Designing an antibody Fv against a TfoX/Sxy family protein

One helical aspartate stood out on the target, an alphaproteobacterial TfoX/Sxy family protein: the starting antibody held it with two hydrogen bonds. All structures and binding outcomes here were computational estimates, and none was measured.

Target: MGTSDSVKILAERVRAIIDKPTVVKRMFGGLTFMLNGNMLCCISTKGLMARVGAAAEADALTRPFATRCLGAGRPMAGFILVDHRGVASDTDLRIWVELALDYVGNLPPKKPKTRKTSPHKPEMTTRTSRKVS

Starting Fv: VH: DVQLQESGPSLVKPSQTLSLTCSVTGDSITDRASSWIRKFPGNRLEYMGFVGNDDNLNYNPSLKSRISITRDTSKNQYYLDLNSVTTEDTATYYCANNGLEYWGQGTLVTVSA VL: DIVLTQSPATLSVTPGNSVSLSCRASQSVHKLLHWYQQKSHESPRLLIKYASTLESGIPSRFSGSGSGTDFTLSINSVETEDFGMYFCQQSGVPNTTFGGGTKLEIK

A model of the two together, with the target as the first chain:
Amino acid sequence: MGTSDSVKILAERVRAIIDKPTVVKRMFGGLTFMLNGNMLCCISTKGLMARVGAAAEADALTRPFATRCLGAGRPMAGFILVDHRGVASDTDLRIWVELALDYVGNLPPKKPKTRKTSPHKPEMTTRTSRKVS
Amino acid sequence: DVQLQESGPSLVKPSQTLSLTCSVTGDSITDRASSWIRKFPGNRLEYMGFVGNDDNLNYNPSLKSRISITRDTSKNQYYLDLNSVTTEDTATYYCANNGLEYWGQGTLVTVSA
Amino acid sequence: DIVLTQSPATLSVTPGNSVSLSCRASQSVHKLLHWYQQKSHESPRLLIKYASTLESGIPSRFSGSGSGTDFTLSINSVETEDFGMYFCQQSGVPNTTFGGGTKLEIK
């Protein structure tokens, strides 16, 4: 299954900015850059989803073509969706990628998750899902 | 080039509402933040707030009960309303866009009886 | 609220010399710190965004550094058009605040 040319081009532009080892995976509806097991950003046909963190969210929303990301119709705190127009210039793209690097680069490393396995290994605990507001 | 220009009264009486307009040329306000800032006598700058891309509002908490920032994208204008003004609201008012990259010329508003 | 303390309040310099202006935040603002110049009878002009990114059209003699709580604006070889007020601004949560300014004046 192919990735659209615009997504591949934006992903290569992002890769050129990142000066740290990252792993690229197909996740979150697009090409996702992972830094130490944490999602850094995702490129899709909608543009760039950047993980800037809660402290930078208000600042990020002042930038052109930036909106809150929605997960299942609910705001995802610290995640910003930027339309392709908002990352058309290399200067603007660099700002977004560096905001994400500044936040995610200071997160504790995560171990890679495995896919959910067979039905013989049920999830045994009541997990502390994120609270819905 | 992008230009912003403030317009409105230069003199407002205490207890009235201060209403200012920012007219923008050379860029569209449709997908951008629209901000107001003021400078008091003595060179102190205060950020008043913005209206954002998806009508996201962010007001300075000290003004939250008195301030309204609105926009009309068909006119490429946005507006400041500040209710119940006092002489402490005497300042030069600026409009600005996009993380304060472009600023208007500024307009002095005096609040005096 | 995050307080930004700028120092010195006034800095006198002979053109051609280099200067550094300080901005200290009362708590970490990460890299969400921006620098503005305001000359007499003019509107503020953005110089540096996100601590170190030079705004388009700003001379390369301006540079910014720092993160967290301590930030510096440097002017390499001050020119006569550089005299005026300099403000820092943080854009973090809960709300944007400005520093009190540094006046750069001719010695």

Binder residues carry HC (heavy chain) or LC (light chain) and are numbered sequentially along each chain. Unprefixed residues belong to the target.

Round 1. HC arginine 32 to tyrosine came with HC glycine 99 to alanine. The arginine had rested on Pro64, and the glycine had grazed Thr62. As long as both were included, the binder was predicted to outbind the start, and it became the current lead. The tyrosine stayed on Pro64, while the alanine packed against Thr62 and made a backbone-to-backbone hydrogen bond with it. Contacts with Thr67 and Arg68 appeared elsewhere. Alanine may have steadied CDR-H3, though neither mutation was isolated.

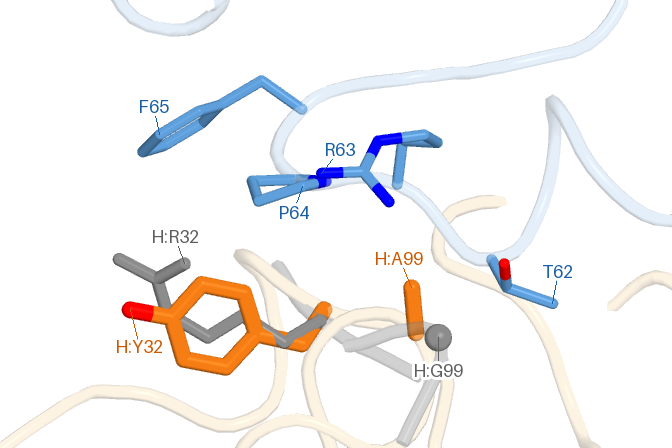
HC arginine 32 to tyrosine and HC glycine 99 to alanine, with old side chains gray, new ones orange, and target Thr62 through Phe65 blue. These views use one predicted model apiece and draw its polar contacts as dashes; the discussion ignores those that don't recur across predictions.

Round 2. HC serine 34 to tryptophan accompanied LC leucine 32 to tyrosine. The serine had no stable contact, and the leucine had touched Ala56 and Asp59. The binder with both was predicted to fall far below the current lead and was dropped. No reliable pose emerged to show why.

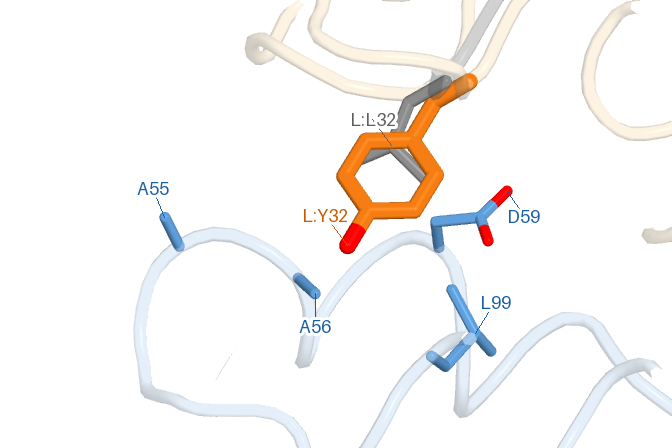
LC leucine 32 to tyrosine near target Ala56, Asp59 and Leu99.

Round 3. LC leucine 32 to tyrosine returned, now with LC histidine 30 to arginine, at a position lacking steady contact. The computed verdict was beneficial, and both were kept. The arginine formed a salt bridge with Asp102, hydrogen-bonded its backbone and leaned on Tyr103. The tyrosine added Leu99 to the leucine's contacts. Charge pairing and broader packing plausibly helped, which cast suspicion on the tryptophan in round 2.

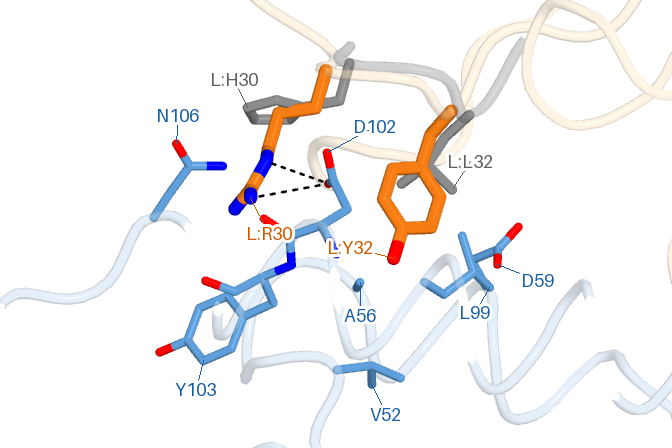
LC histidine 30 to arginine and LC leucine 32 to tyrosine near target Asp59, Leu99, Asp102 and Tyr103.

Round 4. HC asparagine 58 to leucine joined HC asparagine 98 to glycine. The former asparagine had brushed Ala58, and the latter had lain against Pro64. With these included, the binder was expected to track the current lead closely, and neither was kept. The leucine found no partner, the glycine only skimmed Thr62, and two hydrogen bonds disappeared elsewhere. The contacts did not explain why this cost so little.

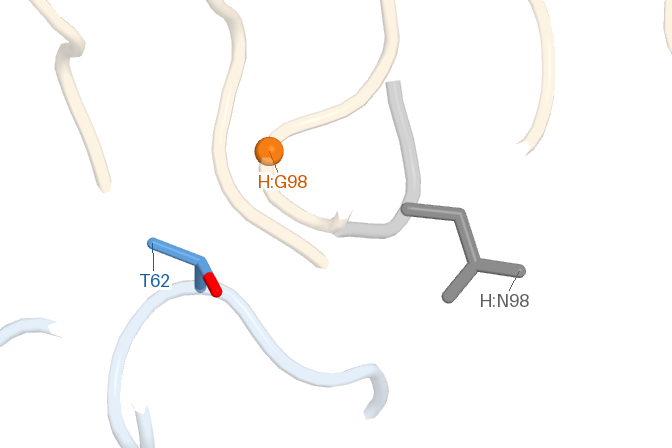
HC asparagine 98 to glycine near target Thr62, with the old binder superimposed on the new pose.

Round 5. HC alanine 99 to aspartate was paired with LC serine 91 to tyrosine. The old residues had hydrogen-bonded to the Thr62 backbone and to Asp59, respectively. The modelled binder greatly underperformed the current lead and had no trustworthy pose. Burying a charge or crowding Asp59 could each have been responsible.

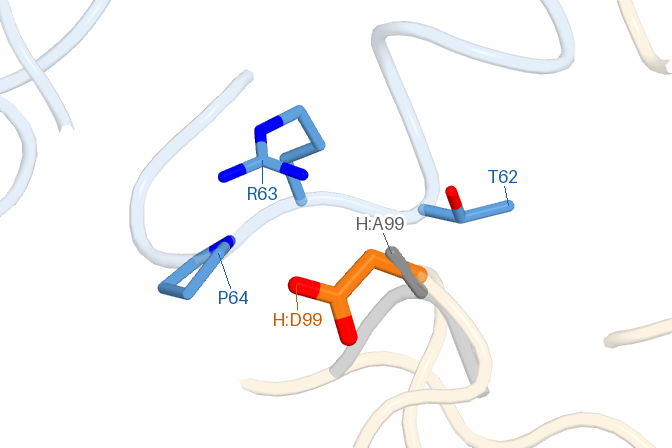
HC alanine 99 to aspartate near target Thr62, Arg63 and Pro64, with the variant superimposed on the earlier pose.

Round 6. Next came HC phenylalanine 50 to isoleucine and LC tyrosine 32 to leucine. The phenylalanine had covered Ala58, Leu61 and Thr62, and the tyrosine Ala56, Asp59 and Leu99. The predicted verdict was detrimental, so both rings stayed. Leucine preserved the tyrosine's partners, but isoleucine reached only Thr62. Reduced packing probably outweighed the hydrogen bonds gained by HC Asn53.

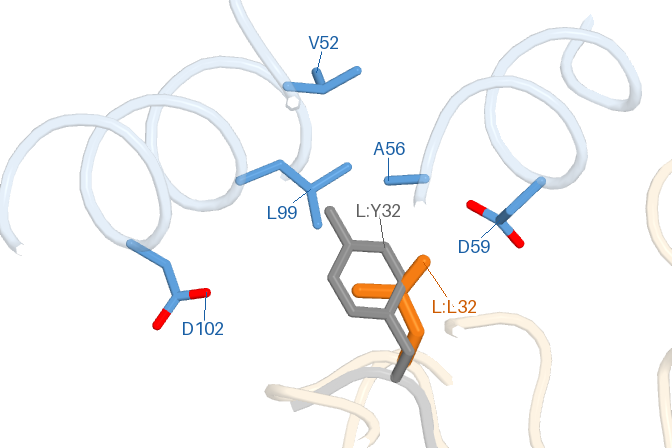
LC tyrosine 32 to leucine near target Ala56, Asp59 and Leu99.

Round 7. LC arginine 30 to lysine came with LC lysine 49 to asparagine. The arginine had engaged Asp102 and Tyr103, while the framework lysine had touched Ile95, close to the like-charged Arg63. With both included, the binder was predicted to trail the current lead badly. The new lysine touched Asp102 without a salt bridge or hydrogen bond, and the asparagine lost Ile95. Any relief of repulsion apparently failed to cover those losses.

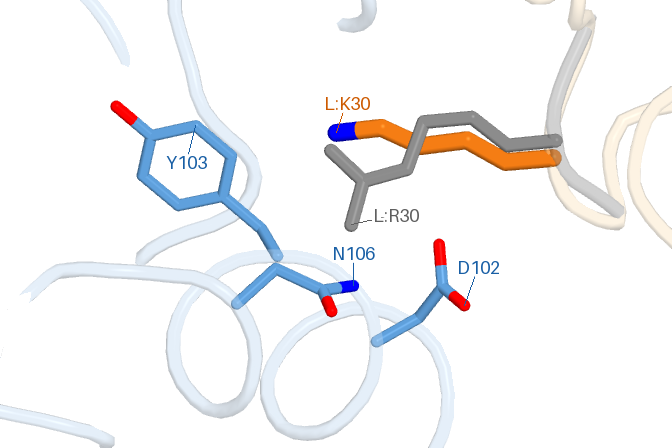
LC arginine 30 to lysine near target Asp102, Tyr103 and Asn106.

Round 8. This round combined HC glycine 52 to lysine, HC asparagine 56 to glutamate, HC glutamate 101 to serine and LC asparagine 95 to proline. HC Asn56 had hydrogen-bonded to Arg68, HC Glu101 had grazed Arg63, and the others had no lasting contact. The binder with all four was predicted to outbind the current lead and replaced it. The lysine hydrogen-bonded to the backbones of Leu61, Arg63 and Ala66, and the new glutamate formed a salt bridge with Arg68. Backbone carbonyls suit an ammonium group, so lysine and the charge pair were plausible contributors. Serine and proline made no steady contacts, but indirect effects remained possible.

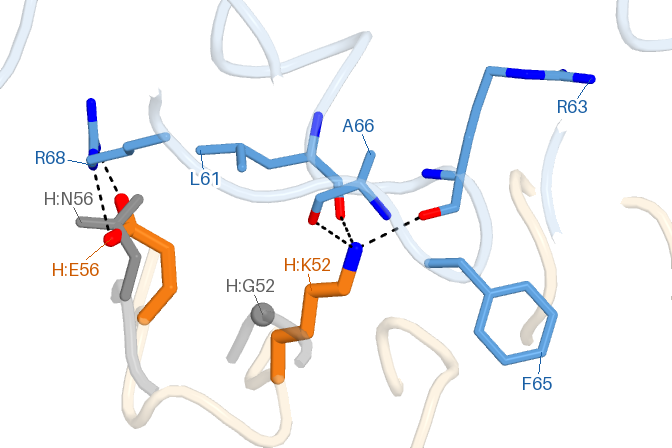
HC glycine 52 to lysine and HC asparagine 56 to glutamate near target Leu61, Arg63, Ala66 and Arg68.

Round 9. LC tyrosine 32 to aspartate accompanied LC glycine 92 to asparagine. The tyrosine had spanned Ala56, Asp59 and Leu99, and the glycine had skimmed Ala55 and Ala56. The computed verdict was strongly detrimental, with no dependable pose. Swapping a ring for a negative charge beside Asp59 was one likely cause.

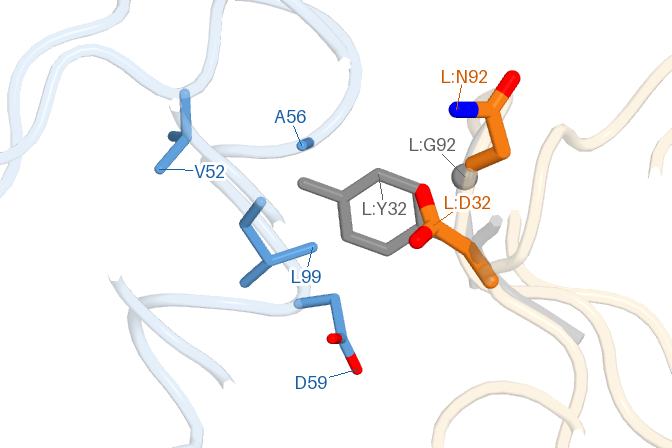
LC tyrosine 32 to aspartate and LC glycine 92 to asparagine near target Ala56, Asp59 and Leu99.

Round 10. HC serine 34 to tryptophan was retried with LC glycine 92 to tyrosine. Only the glycine had touched the target, and lightly. As long as both were present, predicted binding fell far short of the current lead. The tyrosine settled against Ala55 and Ala56, the tryptophan found no target partner, and HC Ala99 lost Thr62. The extra bulk may have displaced CDR-H3.

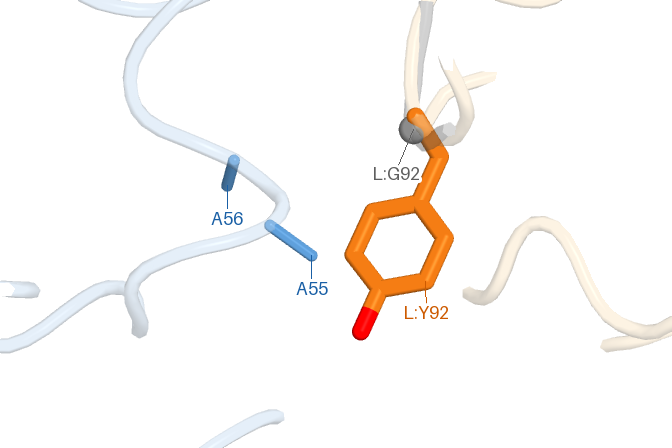
LC glycine 92 to tyrosine near target Ala55 and Ala56.

Round 11. HC glutamate 56 to aspartate joined LC serine 91 to tyrosine, replacing partners of Arg68 and Asp59, respectively. This binder was predicted to underperform the current lead severely and could not be placed with confidence. The tyrosine, shared with round 5, was the likelier culprit, though it was never tested alone.

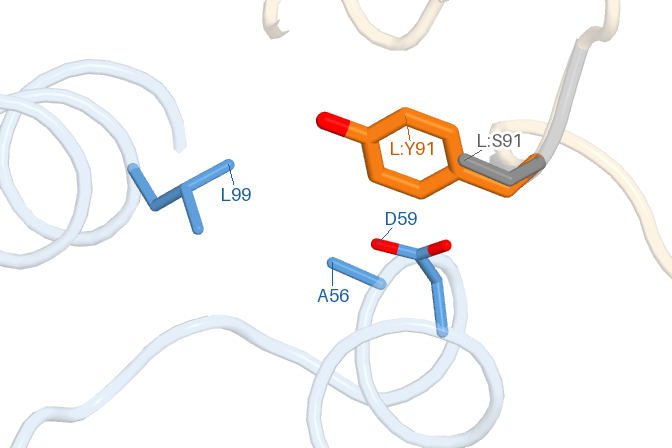
LC serine 91 to tyrosine near target Ala56, Asp59 and Leu99.

Round 12. HC lysine 52 to arginine came with LC arginine 30 to glycine. The lysine had bonded to the target backbone, and LC Arg30 had engaged Asp102, Tyr103 and, by now, the Val52 backbone. The modelled verdict was detrimental. The new arginine kept the bonds to Leu61 and Ala66 but missed Arg63, while glycine scarcely reached Asp102. The lost salt bridge probably contributed.

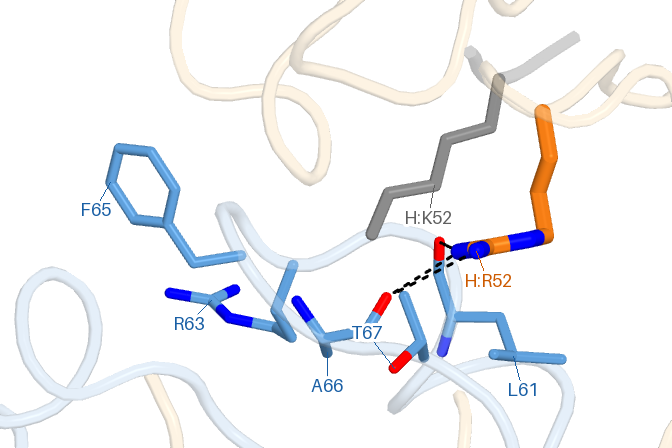
HC lysine 52 to arginine near target Leu61, Arg63 and Ala66.

Round 13. HC glutamate 56 to proline was paired with LC glycine 92 to tryptophan. The glutamate had contacted Leu61 and Arg68, and the glycine had brushed Ala55 and Ala56. With both included, the binder was expected to underperform the current lead. Tryptophan lay against both alanines, but proline made no stable contact. The added packing seemingly could not replace the salt bridge.

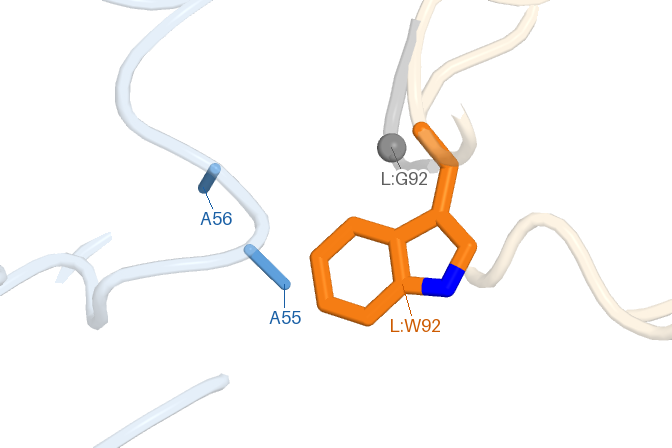
LC glycine 92 to tryptophan near target Ala55 and Ala56.

Round 14. HC tyrosine 32 to lysine and HC asparagine 98 to glycine came with LC arginine 30 to serine and LC tyrosine 32 to phenylalanine. Both HC residues had rested on Pro64, the arginine had paired with Asp102, and the LC tyrosine had covered Ala56, Asp59 and Leu99. The modelled binder greatly underperformed the current lead. Phenylalanine kept that packing and serine hydrogen-bonded to Asp102, but the salt bridge, both Pro64 contacts and HC Ala99's hold on Thr62 vanished. Those losses likely added up.

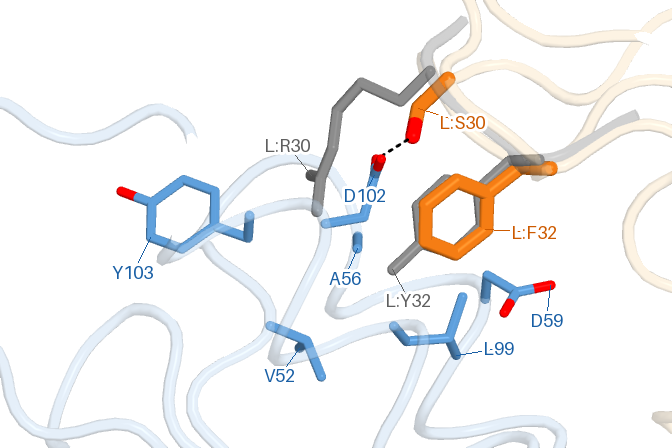
LC arginine 30 to serine and LC tyrosine 32 to phenylalanine near target Asp59, Leu99 and Asp102.

The best design was that of round 8, which also carried the mutations from rounds 1 and 3. It had a confidently modelled interface and was predicted to bind far better than the start.

Final Fv: VH: DVQLQESGPSLVKPSQTLSLTCSVTGDSITDYASSWIRKFPGNRLEYMGFVKNDDELNYNPSLKSRISITRDTSKNQYYLDLNSVTTEDTATYYCANNALSYWGQGTLVTVSA VL: DIVLTQSPATLSVTPGNSVSLSCRASQSVRKYLHWYQQKSHESPRLLIKYASTLESGIPSRFSGSGSGTDFTLSINSVETEDFGMYFCQQSGVPPTTFGGGTKLEIK

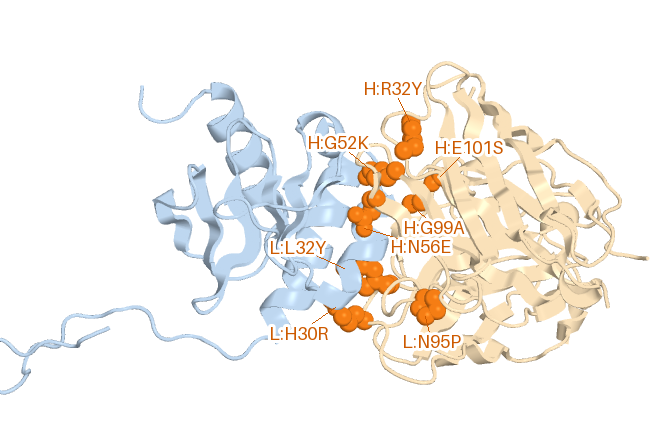
The final complex, with the target pale blue, the binder pale orange and side chains changed from the start as orange spheres.

Overall, the predictions favored hydrogen-bond donors at LC Tyr50 and LC Ser91 for Asp59, with aromatic LC Tyr32 alongside. They favored complementary charges, LC Arg30 for Asp102 and HC Glu56 for Arg68, plus HC Lys52 for the backbone around Arg63. Small HC Ala99 suited Thr62, and HC Tyr32 covered Pro64. Although mutations always came in groups, the predictions argued against bulk at HC 34, LC 91 and LC 92, aspartate at HC 99 or LC 32, and giving up either salt bridge.